# Substitutions in a nanobody against an ABM domain-containing protein

The target, an ABM domain-containing protein from Chloroflexota: MGIRLVVSMQALPGKREVFIEESRQNAARVQNEKGCIEFKYLQDIEDPDNFILLENWADQESLELHWEGLRSRPPRSEEIRIMHGMERYEYTEGN

The starting nanobody, numbered sequentially along its chain: EVQLVESGGGLVQAGGSLRLSCVASGIILELKYLAWYRQPPGNERDWVATIFNTKLQYADSVKGRFTVSRDNAKNTLYLQMNSLEPEDTATYYCWDLMNLIWGQGTLVTVSS

All structures and effects on binding were computed, reflecting a prediction model's assessment of the interface rather than measurements.

## 1. Y33I+N53R

The nanobody's Tyr33, in CDR1, hydrogen-bonded to the backbone of target Met83, while Asn53 in CDR2 grazed target His84. Replacing both was predicted to be beneficial, and this mutant became the parent sequence. Ile33 lay against the target's Met83, Gly85 and Met86, whereas Arg53 had no steady partner. Nonpolar packing on this strand may have outweighed the lost hydrogen bond, though neither substitution was tested alone.

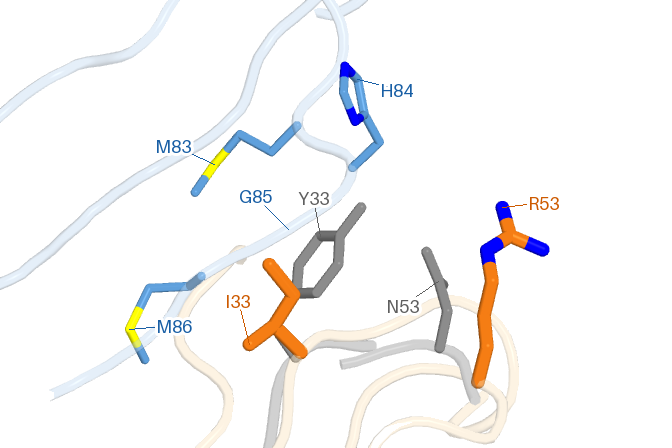
Y33I+N53R beside target Met83, His84, Gly85 and Met86, with old side chains gray, new ones orange and target residues blue. Each close-up shows one of several predicted models, with close polar atoms joined by dashes; the description keeps to bonds found in a majority of the models.

## 2. F52Y+N99S

Phe52 in CDR2 rested on target His84 and Gly85, and Asn99 in CDR3 brushed target Arg71. By the model, the mutant was much less likely to bind. Both new residues kept those contacts, but the nanobody's Leu97 lost target Trp67 and its Trp102 lost target Glu64, suggesting a looser fit against the helix.

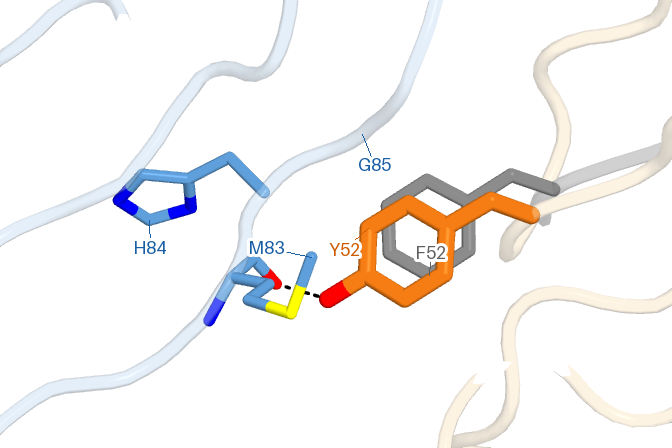
F52Y with target Met83, His84 and Gly85.

## 3. F52W

Here Phe52 alone was replaced, putting a larger ring over target His84 and Gly85. The substitution was predicted to be deleterious. Trp52 kept the packing and added a hydrogen bond to the His84 backbone, so the contacts did not explain the decline.

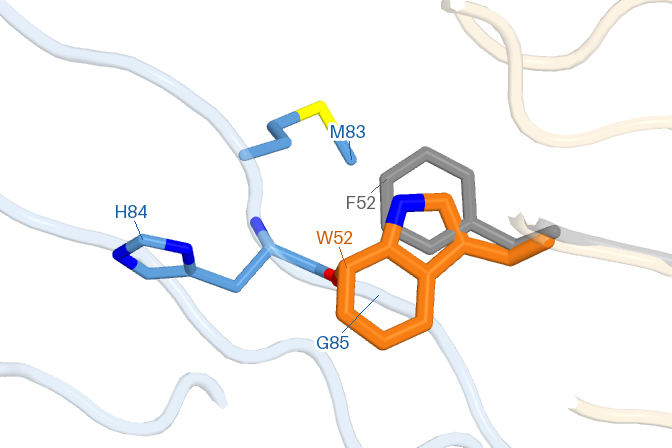
F52W with target Met83, His84 and Gly85.

## 4. I33Y+L56I+N99A

Ile33 covered target Met83, Gly85 and Met86, Leu56 in CDR2 had no steady contact, and Asn99 skimmed target Arg71. The model rated this mutant less likely to bind. Tyr33 retained the packing and hydrogen-bonded to the Met86 backbone, while Ile56 and Ala99 changed little. Isoleucine may have fitted the strand better, but the accompanying substitutions left that uncertain.

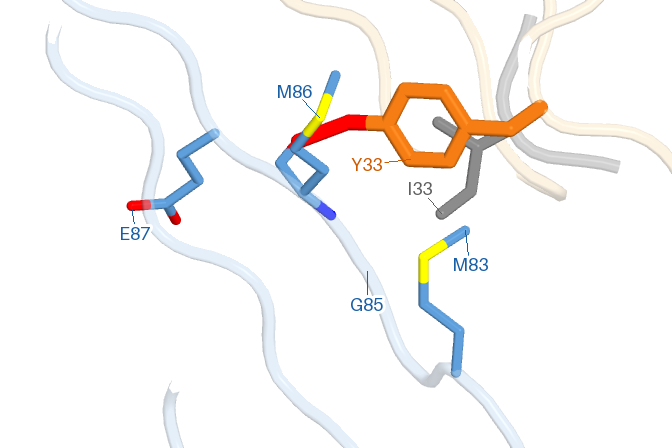
I33Y with target Met83, Gly85, Met86 and Glu87.

## 5. T50G

Thr50 in CDR2 made only glancing contact with target Met86. Removing its side chain was predicted to be deleterious. Gly50 had no steady target contact, and in this parent sequence the threonine may have helped support the neighboring loop.

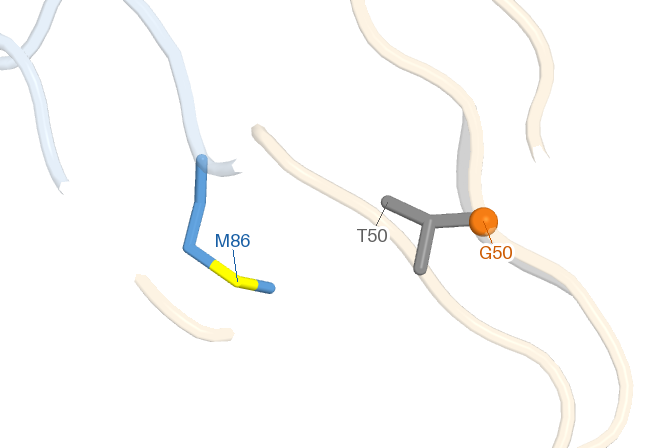
T50G with target Met86.

## 6. K32H+F52W

Lys32 in CDR1 just reached target Glu78, and Phe52 sat on target His84 and Gly85. A strongly deleterious effect was predicted for the pair. Trp52 again bonded to the His84 backbone, His32 had no stable partner, and the nanobody's Met98 lost target Met83. Since F52W alone cost less, K32H appeared to add harm here, perhaps by removing a positive charge near Glu78.

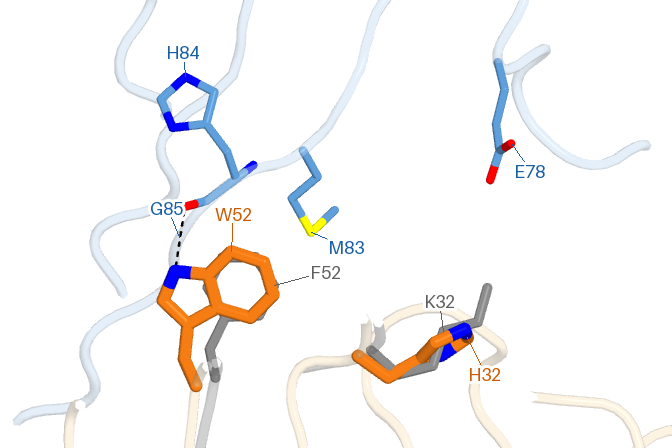
K32H+F52W with target Glu78, Met83, His84 and Gly85.

## 7. K55H+L97I+I101W

Lys55 in CDR2 formed a salt bridge with target Glu87. In CDR3, Leu97 touched target Trp67, Met83 and Met86, and Ile101 grazed target Arg71. This mutant was far less likely to bind, by the model, which could not place it reliably. The lost charge, altered branching at 97 or added bulk at 101 could each have contributed.

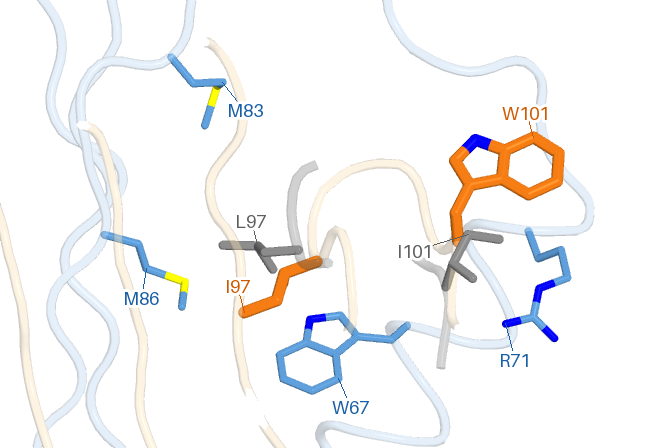
L97I and I101W with target Trp67, Arg71, Met83 and Met86.

## 8. I33N+F52H+M98F

These substitutions all faced the same target strand: Ile33 lay on Met83, Gly85 and Met86, Phe52 on His84 and Gly85, and CDR3's Met98 on Met83. Together they were predicted to be highly deleterious. Asn33 traded its packing for a hydrogen bond to the Met86 backbone, His52 bonded to the His84 backbone, and Phe98 extended to Gly85. The polar bonds may not have repaid the loss of nonpolar cover.

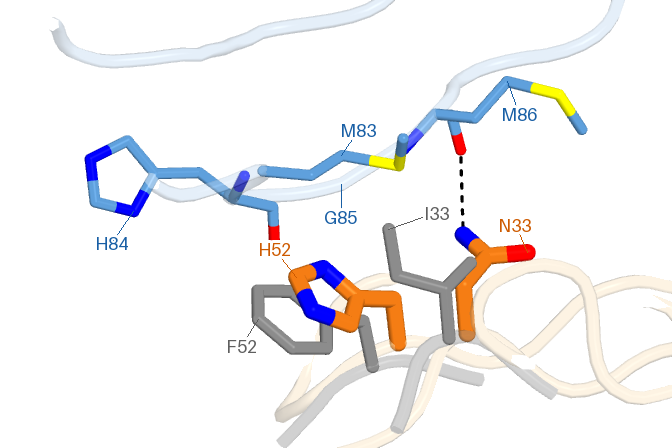
I33N and F52H with target Met83, His84, Gly85 and Met86.

## 9. F52W+K55R

Phe52 leaned on target His84 and Gly85, while Lys55 paired with target Glu87. Changing both made binding much less likely, according to the model. Arg55 preserved the salt bridge, and Trp52 behaved as it had alone. Arginine thus seemed to deepen the loss, for reasons the contacts did not reveal.

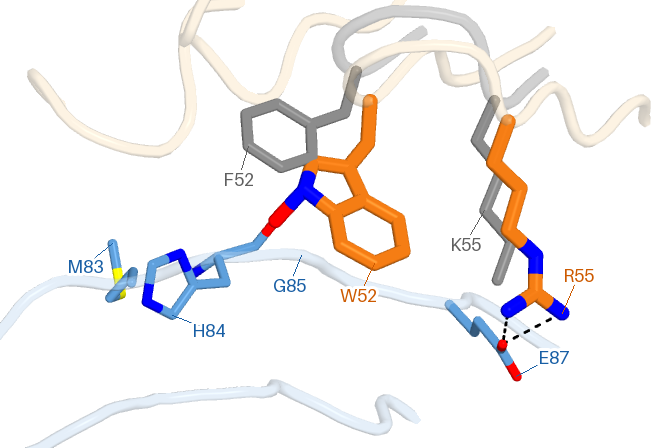
F52W+K55R with target Met83, His84, Gly85 and Glu87.

## 10. L97R

Leu97 spanned the target's helical Trp67 and its strand residues Met83 and Met86. Arginine here was predicted to be beneficial, and the mutant became the parent sequence. Arg97 kept both methionine contacts but no longer touched Trp67. Its long aliphatic stem could supply packing while leaving the charged tip solvated, although no new salt bridge appeared to explain the gain.

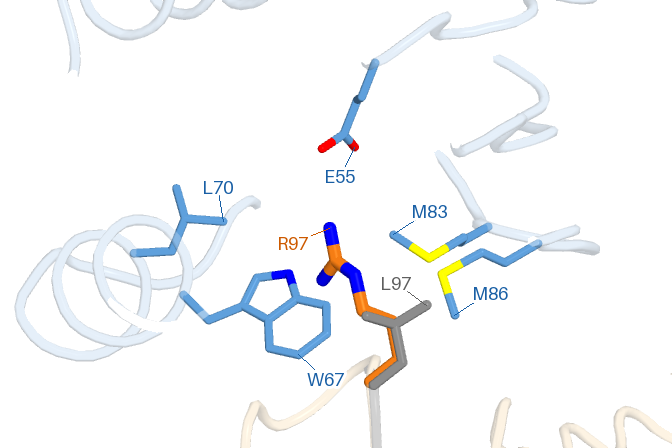
L97R with target Glu55, Trp67, Leu70, Met83 and Met86.

## 11. F52W+N99A

In the new parent sequence, Phe52 touched only target His84, and Asn99 had no steady contact. The substitutions were predicted to be neutral and were not kept. Trp52 now lay along target Gly85, Met86 and Glu87, and the Ala99 backbone hydrogen-bonded to target Arg71. With Arg97 present, the larger ring seemed to find a more tolerable position, though Ala99 may also have compensated.

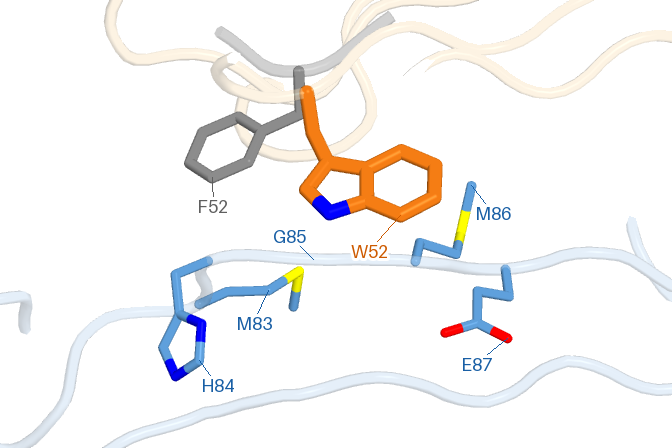
F52W with target Met83, His84, Gly85, Met86 and Glu87.

## 12. K32H+T50G+F52W

Lys32 lightly touched target Glu78, Thr50 brushed target Met86, and Phe52 rested on target His84. The model judged the triple mutant more likely to bind, making it the parent sequence. Trp52 covered target Gly85, Met86 and Glu87, while His32 and Gly50 had no steady partners. The nanobody's Ile33 gained target His84 and its Trp95 gained Met86, although Met98 lost Met83.

All three substitutions had appeared in deleterious mutants before Arg97 arrived. Glycine may have made room for the shifted tryptophan, so their value probably depended on their neighbors.

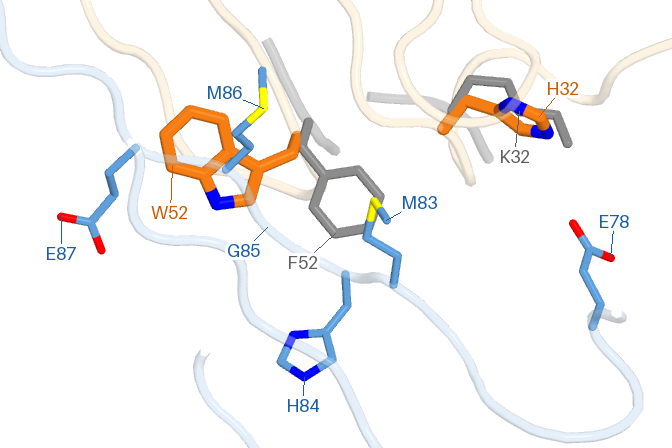
K32H and F52W with target Glu78, Met83, His84, Gly85, Met86 and Glu87.

## 13. R53N+W95Q+R97M

Arg53 now contacted target His84, Trp95 in CDR3 bridged target Trp67 and Met86, and Arg97 lay on target Met83 and Met86. Replacing all three was predicted to be severely deleterious. No dependable binding geometry emerged. Losing the large ring between helix and strand was a plausible cause, but it was not isolated.

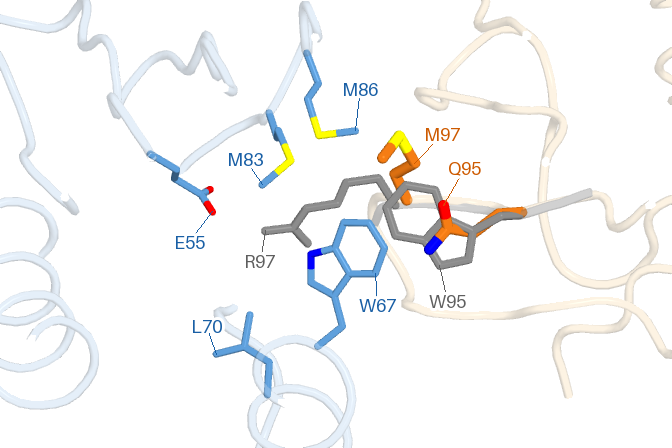
W95Q and R97M laid onto the parent's pose, with target Glu55, Trp67, Leu70, Met83 and Met86.

## 14. I33F+L56I+R97F

Ile33 touched target Met83, His84 and Gly85, Leu56 had no regular partner, and Arg97 met target Met83 and Met86. By the model, this mutant was less likely to bind. Phe33 added target Met86, Phe97 added target Val7 and Trp67, and Ile56 stayed out of contact. However, the nanobody's Trp52 lost its packing on Gly85 and Glu87, and its Gln57 stopped packing against target Arg88. The new rings may have displaced CDR2.

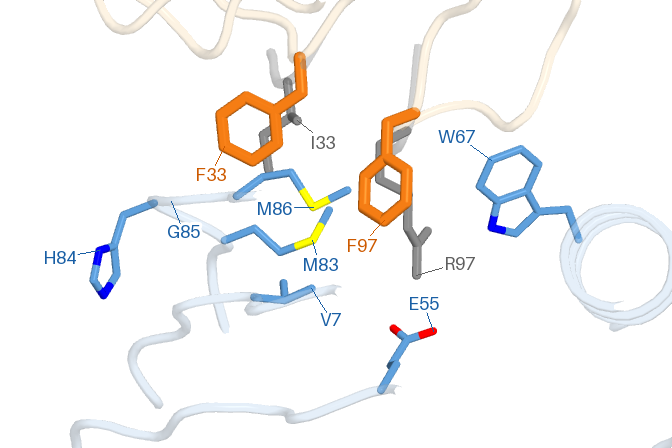
I33F and R97F with target Val7, Glu55, Trp67, Met83, His84, Gly85 and Met86.

## 15. Q57E+I101W

Gln57 in CDR2 lay against target Arg88 and hydrogen-bonded to its backbone, while Ile101 skimmed target Arg71. The prediction was strongly deleterious, and the nanobody's placement became uncertain. Glutamate lacks glutamine's hydrogen-bond donor and would bring negative charge near target Glu87. Yet I101W also featured in mutant 7, so either substitution could have been responsible.

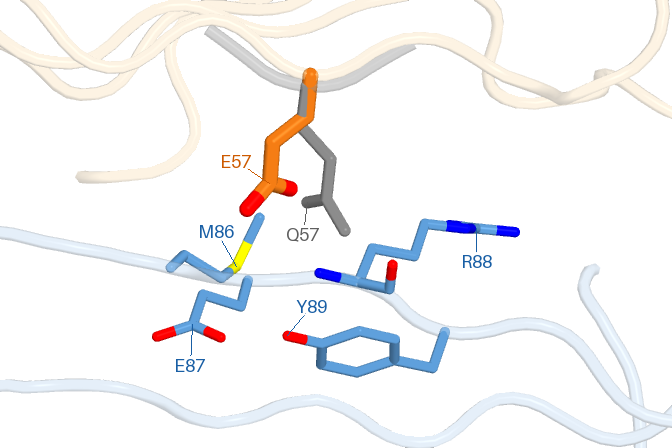
Q57E laid onto the parent's pose, with target Met86, Glu87, Arg88 and Tyr89.

## 16. N99G+I101Q

Asn99 and Ile101 both sat at the fringe of target Arg71. Their replacement was predicted to be neutral, so the parent sequence stayed. Gly99 lost its contact and Gln101 remained marginal. The nanobody's Arg97 gained target Trp67 as its Trp95 lost target Met86. Neither original side chain appeared essential.

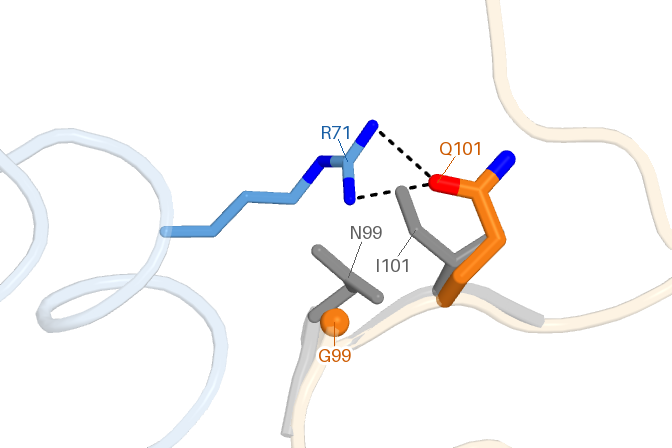
N99G+I101Q with target Arg71.

## 17. W52Q+R53Y+R97M

Trp52 covered target Gly85 through Glu87, Arg53 touched target His84, and Arg97 contacted target Met83 and Met86. The model found this mutant far less likely to bind and gave it no trustworthy orientation. Removing a broad ring and two positive charges together probably undermined the hold on the strand.

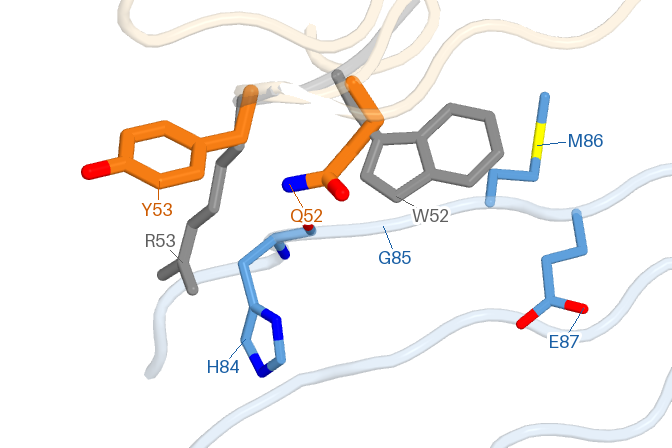
W52Q and R53Y laid onto the parent's pose, with target His84, Gly85, Met86 and Glu87.

## 18. R97G+N99G

Arg97 rested on target Met83 and Met86, whereas Asn99 only grazed target Arg71. Two glycines here were predicted to be highly deleterious, and the complex could not be modelled reliably. Because N99G was tolerated in mutant 16, the likelier cause was losing Arg97's side chain, perhaps compounded by a more flexible CDR3.

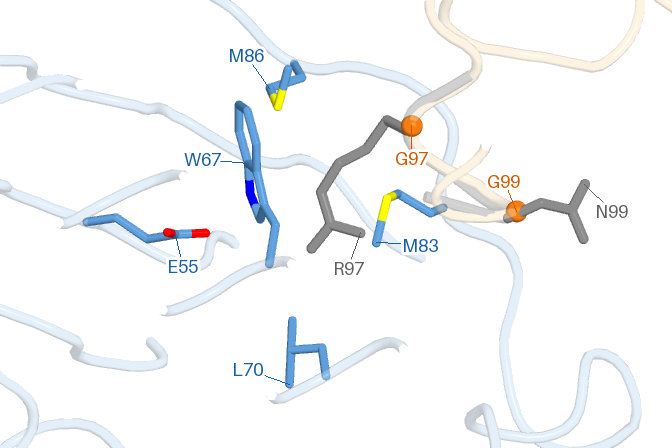
R97G+N99G laid onto the parent's pose, with target Glu55, Trp67, Leu70, Met83 and Met86.

## 19. I33M+N99T+I101L

Ile33 sat on target Met83, His84 and Gly85, with Asn99 and Ile101 just reaching target Arg71. This combination was predicted to be deleterious. Met33 exchanged His84 for target Met86, Thr99 stayed peripheral, and Leu101 pressed against Arg71. Target Glu87 gained a salt bridge to the nanobody's Lys55 but lost contact with its Trp52. Flexible methionine may have held the strand less well than isoleucine, though it was not tested alone.

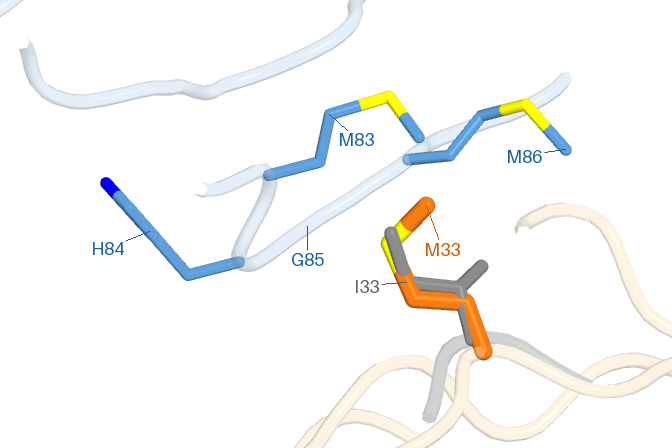
I33M with target Met83, His84, Gly85 and Met86.

## The final design and what the target favored

Mutant 12 was the best overall, carrying K32H, Y33I, T50G, F52W, N53R and L97R. By the model, it was far more likely to bind than the starting nanobody, and its interface was predicted with confidence.

Final sequence: EVQLVESGGGLVQAGGSLRLSCVASGIILELHILAWYRQPPGNERDWVAGIWRTKLQYADSVKGRFTVSRDNAKNTLYLQMNSLEPEDTATYYCWDRMNLIWGQGTLVTVSS

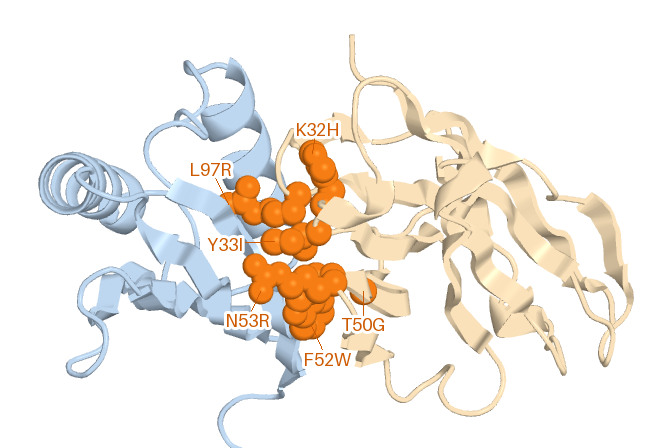
The final complex, with the target pale blue, the nanobody pale orange and side chains that differ from the start as orange spheres.

Along the target strand from Met83 to Glu87, the predictions favored close packing: a compact, branched Ile33, a long Arg97, and Arg53 beside His84. A broad Trp52 was favored only together with His32, Gly50 and Arg97. Further along, the amide of Gln57 and the hydroxyl of framework Tyr37 suited hydrogen bonding to target Arg88.

On the target helix, the favored designs kept large hydrophobic side chains around Trp67, namely Trp95, Leu100 and Trp102. The Leu100 backbone also bonded to target Arg71, and the nanobody's Arg45 paired with target Glu64. Of these, only Trp95 was ever substituted. Nanobody positions 99 and 101 appeared more forgiving, though tryptophan at 101 occurred only in strongly deleterious mutants.

The predictions argued against stripping the side chain from position 97, crowding 33 and 97 with aromatic rings, or making combinations that put smaller polar residues at 33, 52 or 95 or glutamate at 57. Extra hydrogen bonds to the strand's backbone did not by themselves improve predicted binding, and a substitution's predicted value could change once its neighbors had changed.